Minibinder design against an ASP external chaperone domain-containing protein

The target was the ASP external chaperone domain-containing protein from a Deltaproteobacteria bacterium.

Target sequence: MIGLWLMCSGVLIPQSAWSLDPALREAFIASLPRGETFENDGSTYVWLPTLRAEKTDGRKAESSMNANAGSALTNPKMEDVIERKGLFAVYRRSLAGEASIHAVSGSSGDVQTYPVVLNLETKSLGIITGNLWLKLKDMQDARPIAEAFNMTLSFVNIAMETAFYEFPADVNILTLRKHLEADARISLVTLDMVDRISHPR

Starting binder sequence: DDYDKQKFYKLKAELRLADGDEDDWEPATFLVMYNSKTKVLYLISRQIGSLKLTFNDGSDDDADTIKAIVEELDFIRNFTLEEL

A model of the two together, with the target as the first chain:
């Protein structure tokens, strides 16, 4: 009878009800509009343009460390959050046009929001961060590539022939990835993701 | 810019859930990059993404420095560190 009550009182639906009934979660996600598909790190994903993620405030750094505080949810109500994954809360919202659904949003005055995707193999949600990995043919190209694509080079792993980058907010990720994949110096482009299962509360 | 001062580690730990109780911990594995020249540490996992930390003071041993930094984080516990 809880399910019938929830249908009659939409704004009072408990977030955790979906974590207790996998079939309801699966049906909800299956009903969402889908964007483009893409391959990443050996798996196939699809964009879910009506979902976004925000970082949650789950910790504080002490004075000897330089870590940023987490963020509070600025846009969604509690009932709009559908799942917590790692340090992120996933919610229903579309704030901007097509370019923003394929970007980390960093608009002035707003907290950053992150794109949400569906792993088509595991049926789990993934969150695209503002980072990516490049496998390079010549590691001396790591810094020139950062400059050419307006990215920040975070570090290189010479033994693995990979480099880790931060790309800017409000950049179209599909366009950036396409341009990186076309560059002859780059063997592989991998988007950094949060896509491991977490337990919502 | 001195890439031979970067070292990579695997950190196995328990990670506190963002909005869980003090007893809500889950297993986690992190890729760690530590640069002893710049004193920059990255913790990377598919559970939280990437976390960049800087540290002004440390021991001469890179592993001991990493452990000291991680011990100050209240969302990680019960960790082991293995150089890759």
């Amino acid at each position: 009878m809880i399910g019938l009550w929830l249908m009659c009182s939409g704004v009072l639906i408990p977030q955790s009800a979906w974590s207790l009934d996998p079939a309801l979660r699966e049906a909800f996600i299956a009903s969402l509009p889908r964007g483009e598909t893409f391959e990443n790190d050996g798996s196939t994903y699809v964009w879910l343009p009506t979902l976004r993620a925000e970082k949650t405030d789950g910790r504080k750094a002490e004075s000897s460390m330089n870590a940023n505080a987490g963020s509070a949810l600025t846009n969604p109500k509690m009932e709009d959050v559908i799942e917590r994954k790692g340090l992120f809360a996933v919610y229903r919202r579309s704030l901007a046009g097509e370019a923003s659904i394929h970007a980390v949003s960093g608009s002035s005055g707003d907290v950053q929001t992150y794109p949400v995707v569906l792993n088509l193999e595991t049926k789990s949600l993934g969150i695209i961060t503002g980072n990516l990995w490049l496998k390079l043919k010549d590691m001396q190209d790591a810094r020139p590539i950062a400059e050419a694509f307006n990215m920040t080079l975070s570090f290189v792993n010479i033994a693995m022939e990979t480099a880790f980058y931060e790309f800017p907010a409000d950049v179209n990720i599909l366009t950036l990835r396409k341009h990186l994949e076309a560059d002859a110096r780059i063997s592989l482009v991998t988007l950094d993701m949060v896509d491991r299962i977490s337990h919502p509360r | 810019d001195d890439y031979d001062k970067q070292k990579f580690y695997k950190l196995k730990a328990e990670l506190r859930l963002a909005d869980g109780d003090e007893d809500d911990w889950e297993p986690a594995t992190f890729l760690v990059m530590y640069n002893s020249k710049t004193k920059v540490l990255y913790l990377i996992s598919r559970q939280i993404g990437s976390l960049k930390l800087t540290f002004n003071d440390g021991s001469d041993d890179d592993a001991d420095t990493i452990k000291a930094i991680v011990e100050e984080l209240d969302f990680i516990r019960n960790f082991t560190l293995e150089e890759l």

All structures and effects described here were computed, not measured in the lab.

D19N ranked far worse than the starting design. The binder's loop residue D19 had only grazed target R84, yet with asparagine there the complex could not be modelled reliably. The edit removed a negative charge near an arginine, but so slight a contact did not explain so large a drop.

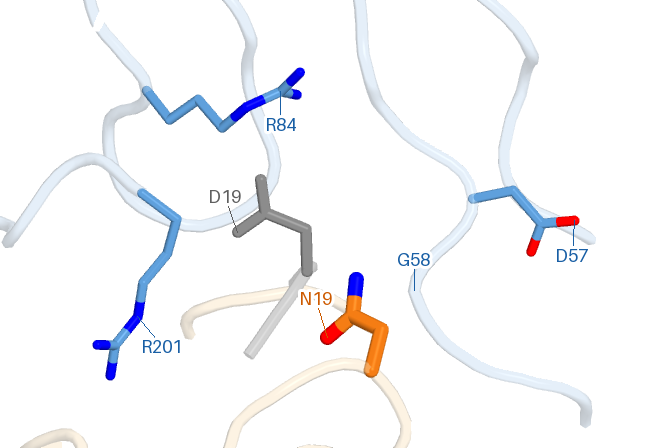
D19N laid onto the earlier design's pose near target D57, G58, R84 and R201, with the old side chain gray, the new one orange and target residues blue. In every panel, a dashed line is a polar contact in that particular model; a bond that most other predictions lack is treated as absent in the text.

L51V, in the binder's fourth strand, was predicted to be tolerated, with no real change in rank. The pose shifted, and valine packed against target L87 where leucine had lacked a steady partner. Binder D19 and K52 gained salt bridges to target R196 and E166, while binder S50 lost its hydrogen bond to target N131. The starting design was kept.

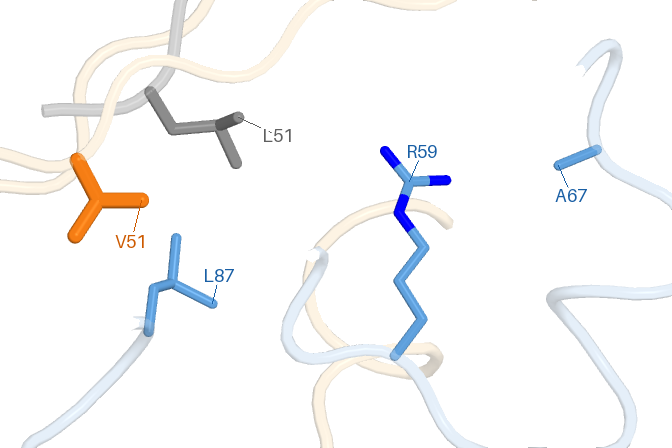
L51V with target R59, A67 and L87.

A18S with F55Y ranked about level with the start and was not adopted. Each edit added a hydroxyl at the edge of the interface. The loop serine only brushed target R84, K85 and G86, and the tyrosine lost phenylalanine's faint contact with target S64.

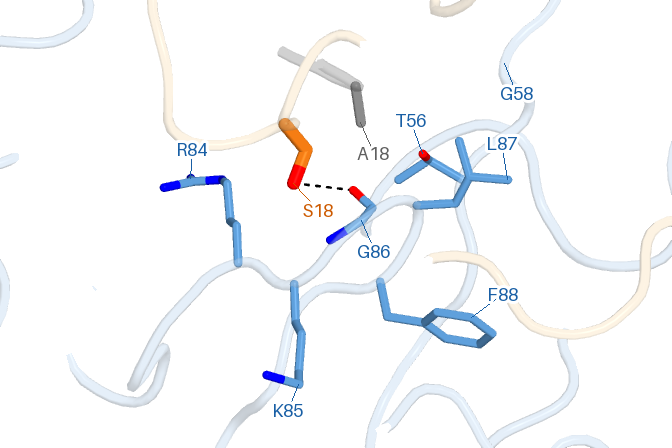
A18S beside target R84, K85, G86 and neighbouring residues.

The variant with F8L, L17R, Q47R and D74I underperformed in silico. In a shifted pose, binder I74 gained packing and a backbone hydrogen bond at target G58, but binder Y42 and I44 came off target F155, and L8 lacked phenylalanine's contact with target N157. Both new arginines lay near target R196, so charge repulsion may have contributed.

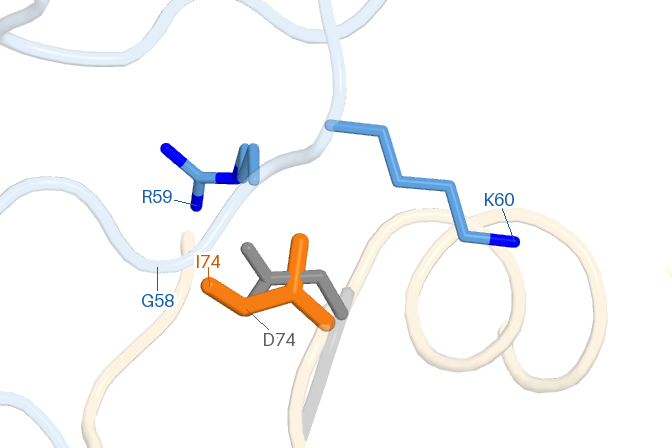
D74I with target G58, R59 and K60, the old binder laid onto the new pose.

Q6M with G49A was a large predicted loss, and no dependable pose emerged. Binder Q6 had lain lightly against target F155 and V156, and G49 against target T129, D192 and V194. Even a methyl group can crowd a site suited to glycine, but neither edit was tested alone.

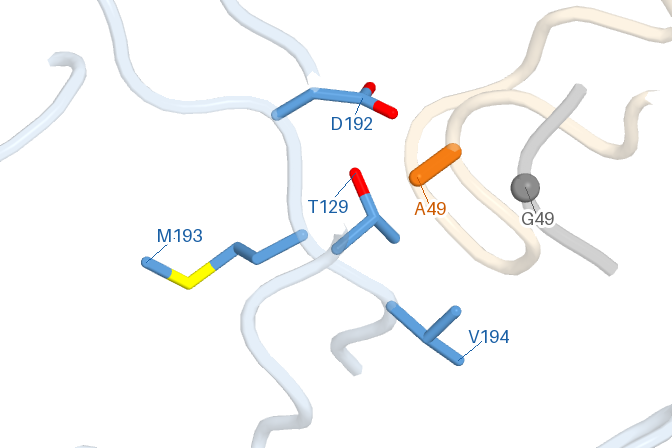
G49A with target T129, D192, M193 and V194.

F75L left the ranking essentially unchanged. Leucine in this binder loop reached target L87, whereas phenylalanine had made no steady contact. The hydrophobic pairing brought no clear benefit, and the starting design remained the best design so far.

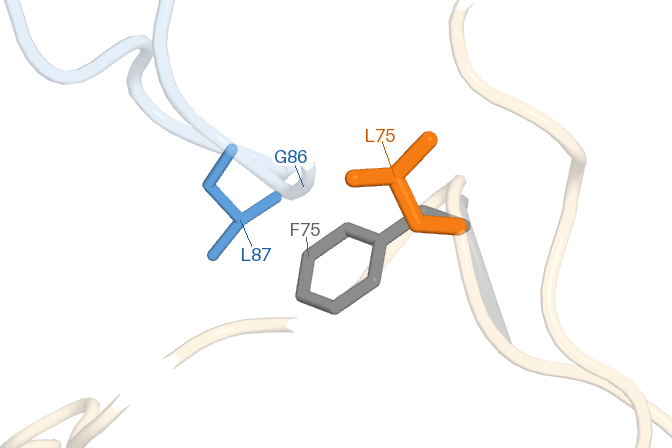
F75L near target G86 and L87, the old binder laid onto the new pose.

The variant combining Y42W and E72D was expected to be a stronger binder and became the best design so far. In the binder's third strand, tyrosine had packed on target S154 and F155, and the larger tryptophan ring extended that contact to F164 and E166. Binder K52 also gained a salt bridge to target E166, while the shorter helix residue D72 lost contact with target M65. Fuller coverage of the aromatic patch was a plausible cause, though this pair did not separate the edits.

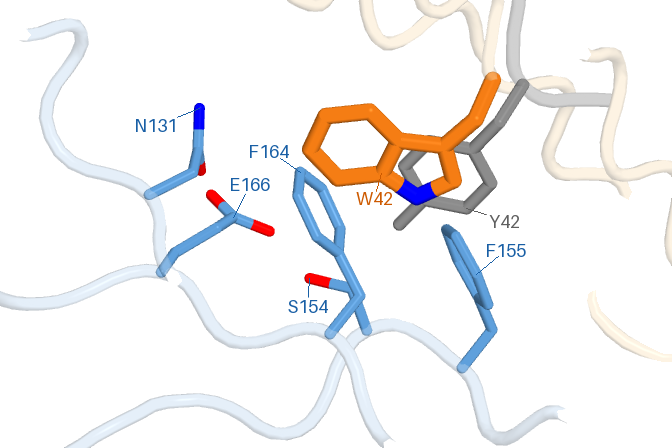
Y42W against target N131, S154, F155, F164 and E166.

I48W was predicted to be damaging. Isoleucine in the fourth strand had rested on target G86, whereas tryptophan lay against target R196 in a shifted pose. New contacts formed, but binder Q6 lost its hydrogen bond to the target V156 backbone and W42 left target S154. The ring was probably too bulky for the original arrangement.

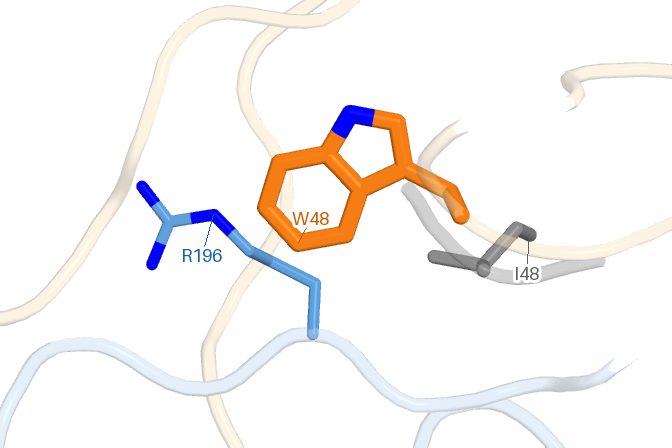
I48W with target R196, the old binder laid onto the new pose.

E26Y, R46D, D74N and F75L together ranked worse than the best design so far. Binder R46 had formed salt bridges with target D41 and D195; aspartate kept only a backbone hydrogen bond to D195 and put negative charge in an acidic neighbourhood. The pose moved, binder positions 26 and 74 loosened from target S198 and from R59 and K60, respectively, and L75 still packed on target L87. The loss could not be assigned to one edit.

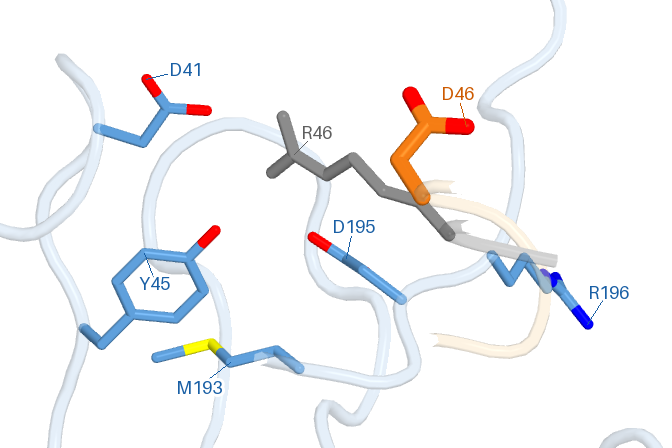
R46D among target D41, Y45, M193, D195 and R196.

Y3L with L51D underperformed severely in silico and yielded no trustworthy pose. Binder Y3 had hydrogen-bonded to target R143 and packed on L153 and V156, while L51 had only skimmed target K55. Leucine could not make that hydrogen bond, but without a pose the cause stayed unclear.

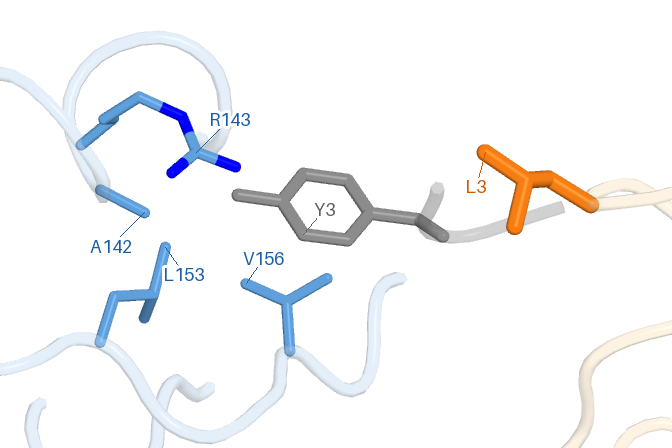
Y3L laid onto the earlier design's pose, with target A142, R143, L153 and V156.

Y3L, R46P, S50A and A68S gave a predicted gain, and all were carried forward. Binder L3 still packed on target L153 and V156, so the bond to R143 was dispensable here. P46 gave up arginine's salt bridges but kept the backbone hydrogen bond to target D195 and packed on I197, perhaps also stiffening the loop. A50 stayed against target F164, with a backbone hydrogen bond to D192, and helix residue S68 gained a hydrogen bond to target N66. No single edit could be credited.

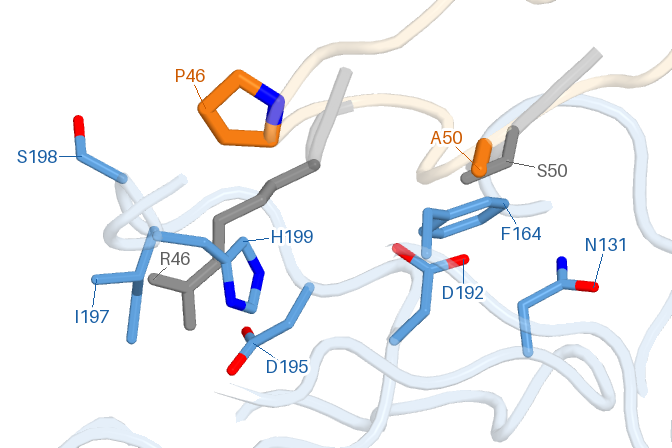
R46P and S50A with target N131, F164, D192, D195, I197 and nearby residues.

The variant carrying L3H, E26Q, L31M and K52E was expected to be a much weaker binder. H3 bonded to target R143 but gave up the packing on L153 and V156. Reversing the charge at binder position 52 removed the salt bridge to target E166, which binder W42 also stopped touching. These losses apparently outweighed M31's new contact with target F155, and Q26 had no steady partner.

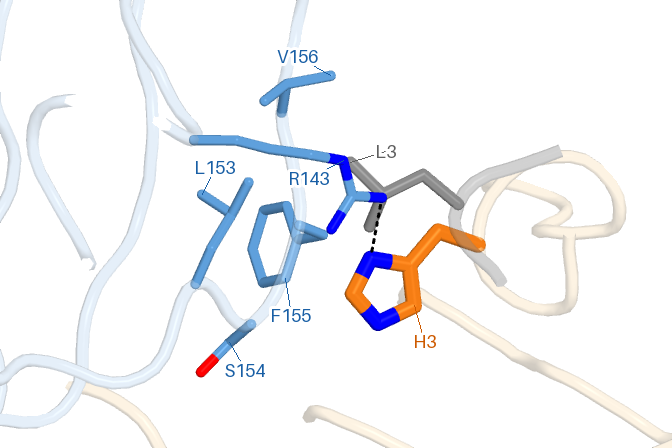
L3H with target R143, L153, S154, F155 and V156.

Q6W, E22Y, F55L and D74H ranked far worse, with no credible placement of the binder. Its Q6 had hydrogen-bonded to the target V156 backbone, F55 had packed on target A67, and D74 had lain along target G58, R59 and K60, while E22 had been free. Large rings at positions 6 and 74 may have disturbed those contacts.

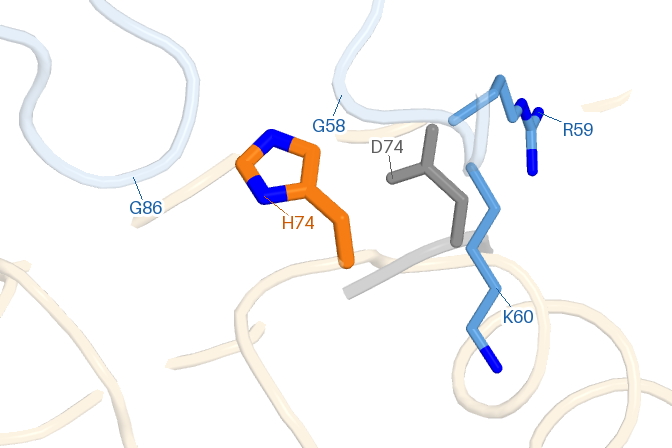
D74H with target G58, R59, K60 and G86.

D2N, E26D, E71K and L73M were predicted to be highly damaging as a set. Binder positions 2 and 26 made marginal contacts at most. K71 lost the backbone hydrogen bond to target K60, M73 made no steady contact, and binder D74 stopped packing on target G58 and R59. Replacing an acid with lysine beside this basic target loop may have pushed the segment away.

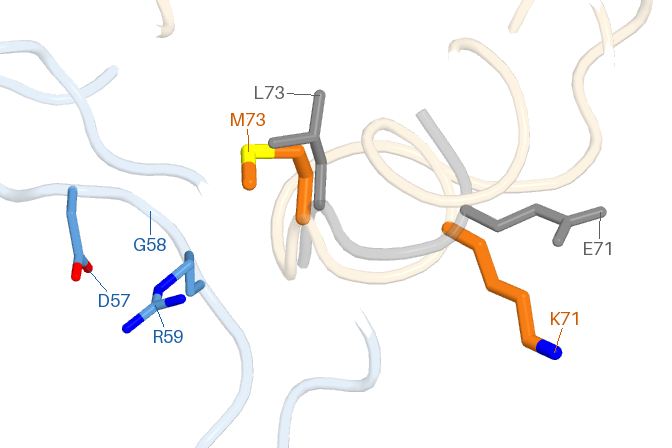
L73M and E71K near target D57, G58 and R59.

Reverting to tyrosine with W42Y was a predicted loss. Tyrosine hydrogen-bonded to target S154 and E166 and still covered F155 and F164, but lacked tryptophan's packing on N131 and E166. This single edit supported tryptophan's part in the earlier gain and suggested that broad ring contact mattered more here than added hydrogen bonds.

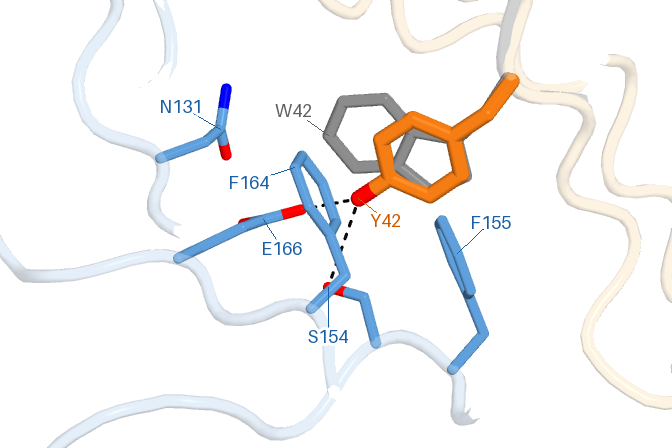
W42Y against target N131, S154, F155, F164 and E166.

I48L, L51I, L53P and L73I underperformed the best design so far in silico. Binder L48 and I51 packed on target G86 and L87, but P53 lost contact with target A69 and I73 left the G58 loop. The pose shifted, costing binder K52 its packing on target E166. Proline lacks a backbone NH and may have distorted the fourth strand.

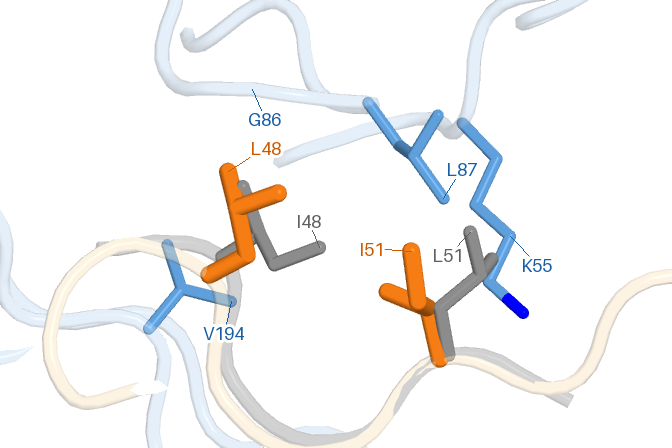
I48L and L51I with target K55, G86, L87 and V194.

A large predicted loss followed Q6P, E22V, Q47R and L73Q. Proline in the binder's first strand could not replace glutamine's hydrogen bond to target V156. R47 again sat near target R196, while V22 and Q73 had no steady partners. Binder E71 and D72 also lost their backbone hydrogen bonds to target K60, so separate parts of the interface loosened together.

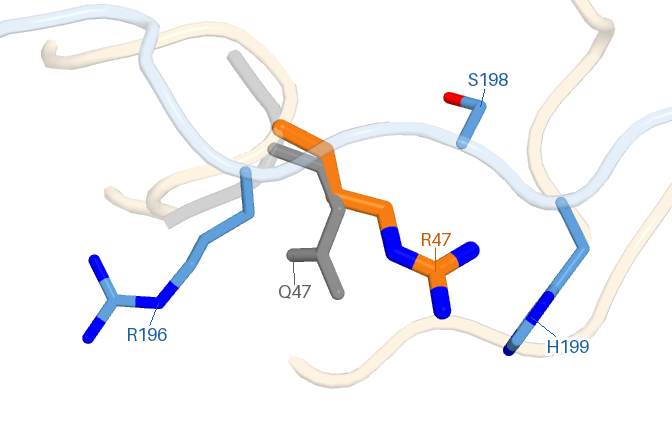
Q47R near target R196, S198 and H199.

L51D alone was predicted to be advantageous and was kept. Aspartate retained leucine's packing on target L87 and added a salt bridge to target K55, the likely source of the gain, while binder Q6 gained packing on target F155. Paired with Y3L before R46P, S50A and A68S were present, the same edit had ranked far worse, so its effect evidently depended on the rest of the binder.

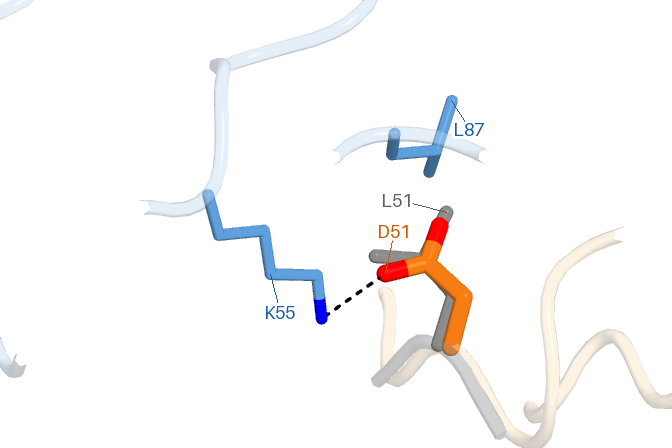
L51D with target K55 and L87.

The best design overall carried Y3L, Y42W, R46P, S50A, L51D, A68S and E72D. It ranked far better than the start and had a confidently predicted interface.

Final binder sequence: DDLDKQKFYKLKAELRLADGDEDDWEPATFLVMYNSKTKVLWLISPQIGADKLTFNDGSDDDADTIKSIVEDLDFIRNFTLEEL

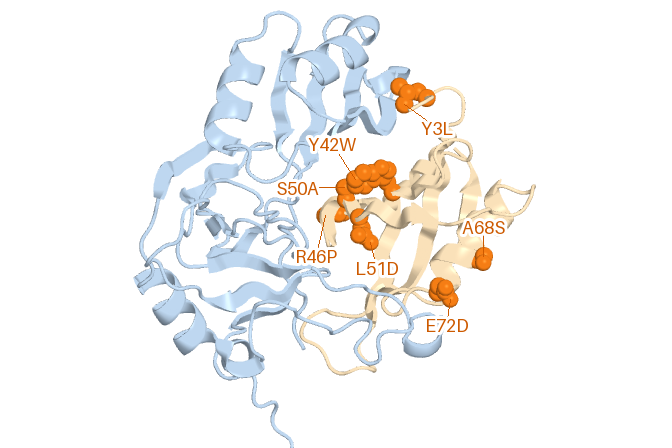
The final complex, with the target pale blue, the binder pale orange and side chains that differ from the start as orange spheres.

The predictions favored hydrophobic coverage of target F155 and its neighbours W133 and F164, supplied by binder F8, M33, W42, I44 and A50, with tryptophan preferred over tyrosine at 42. Alongside these, binder L3 covered target L153 and V156, and Q6 hydrogen-bonded to the V156 backbone. Complementary charges flanked this core, with binder K52 facing target E166 and D51 facing target K55. The binder's acidic E71, D72 and D74 held the target's G58 to K60 loop, largely through backbone hydrogen bonds, and P46 rested on target R196.

The clearest things to avoid, each tested alone, were asparagine in place of binder D19 and a bulky ring at 48. Evidence from combined edits also argued against replacing binder Q6, reversing the charges at 46, 52 or 71, putting proline in the strands, and placing arginine near target R196.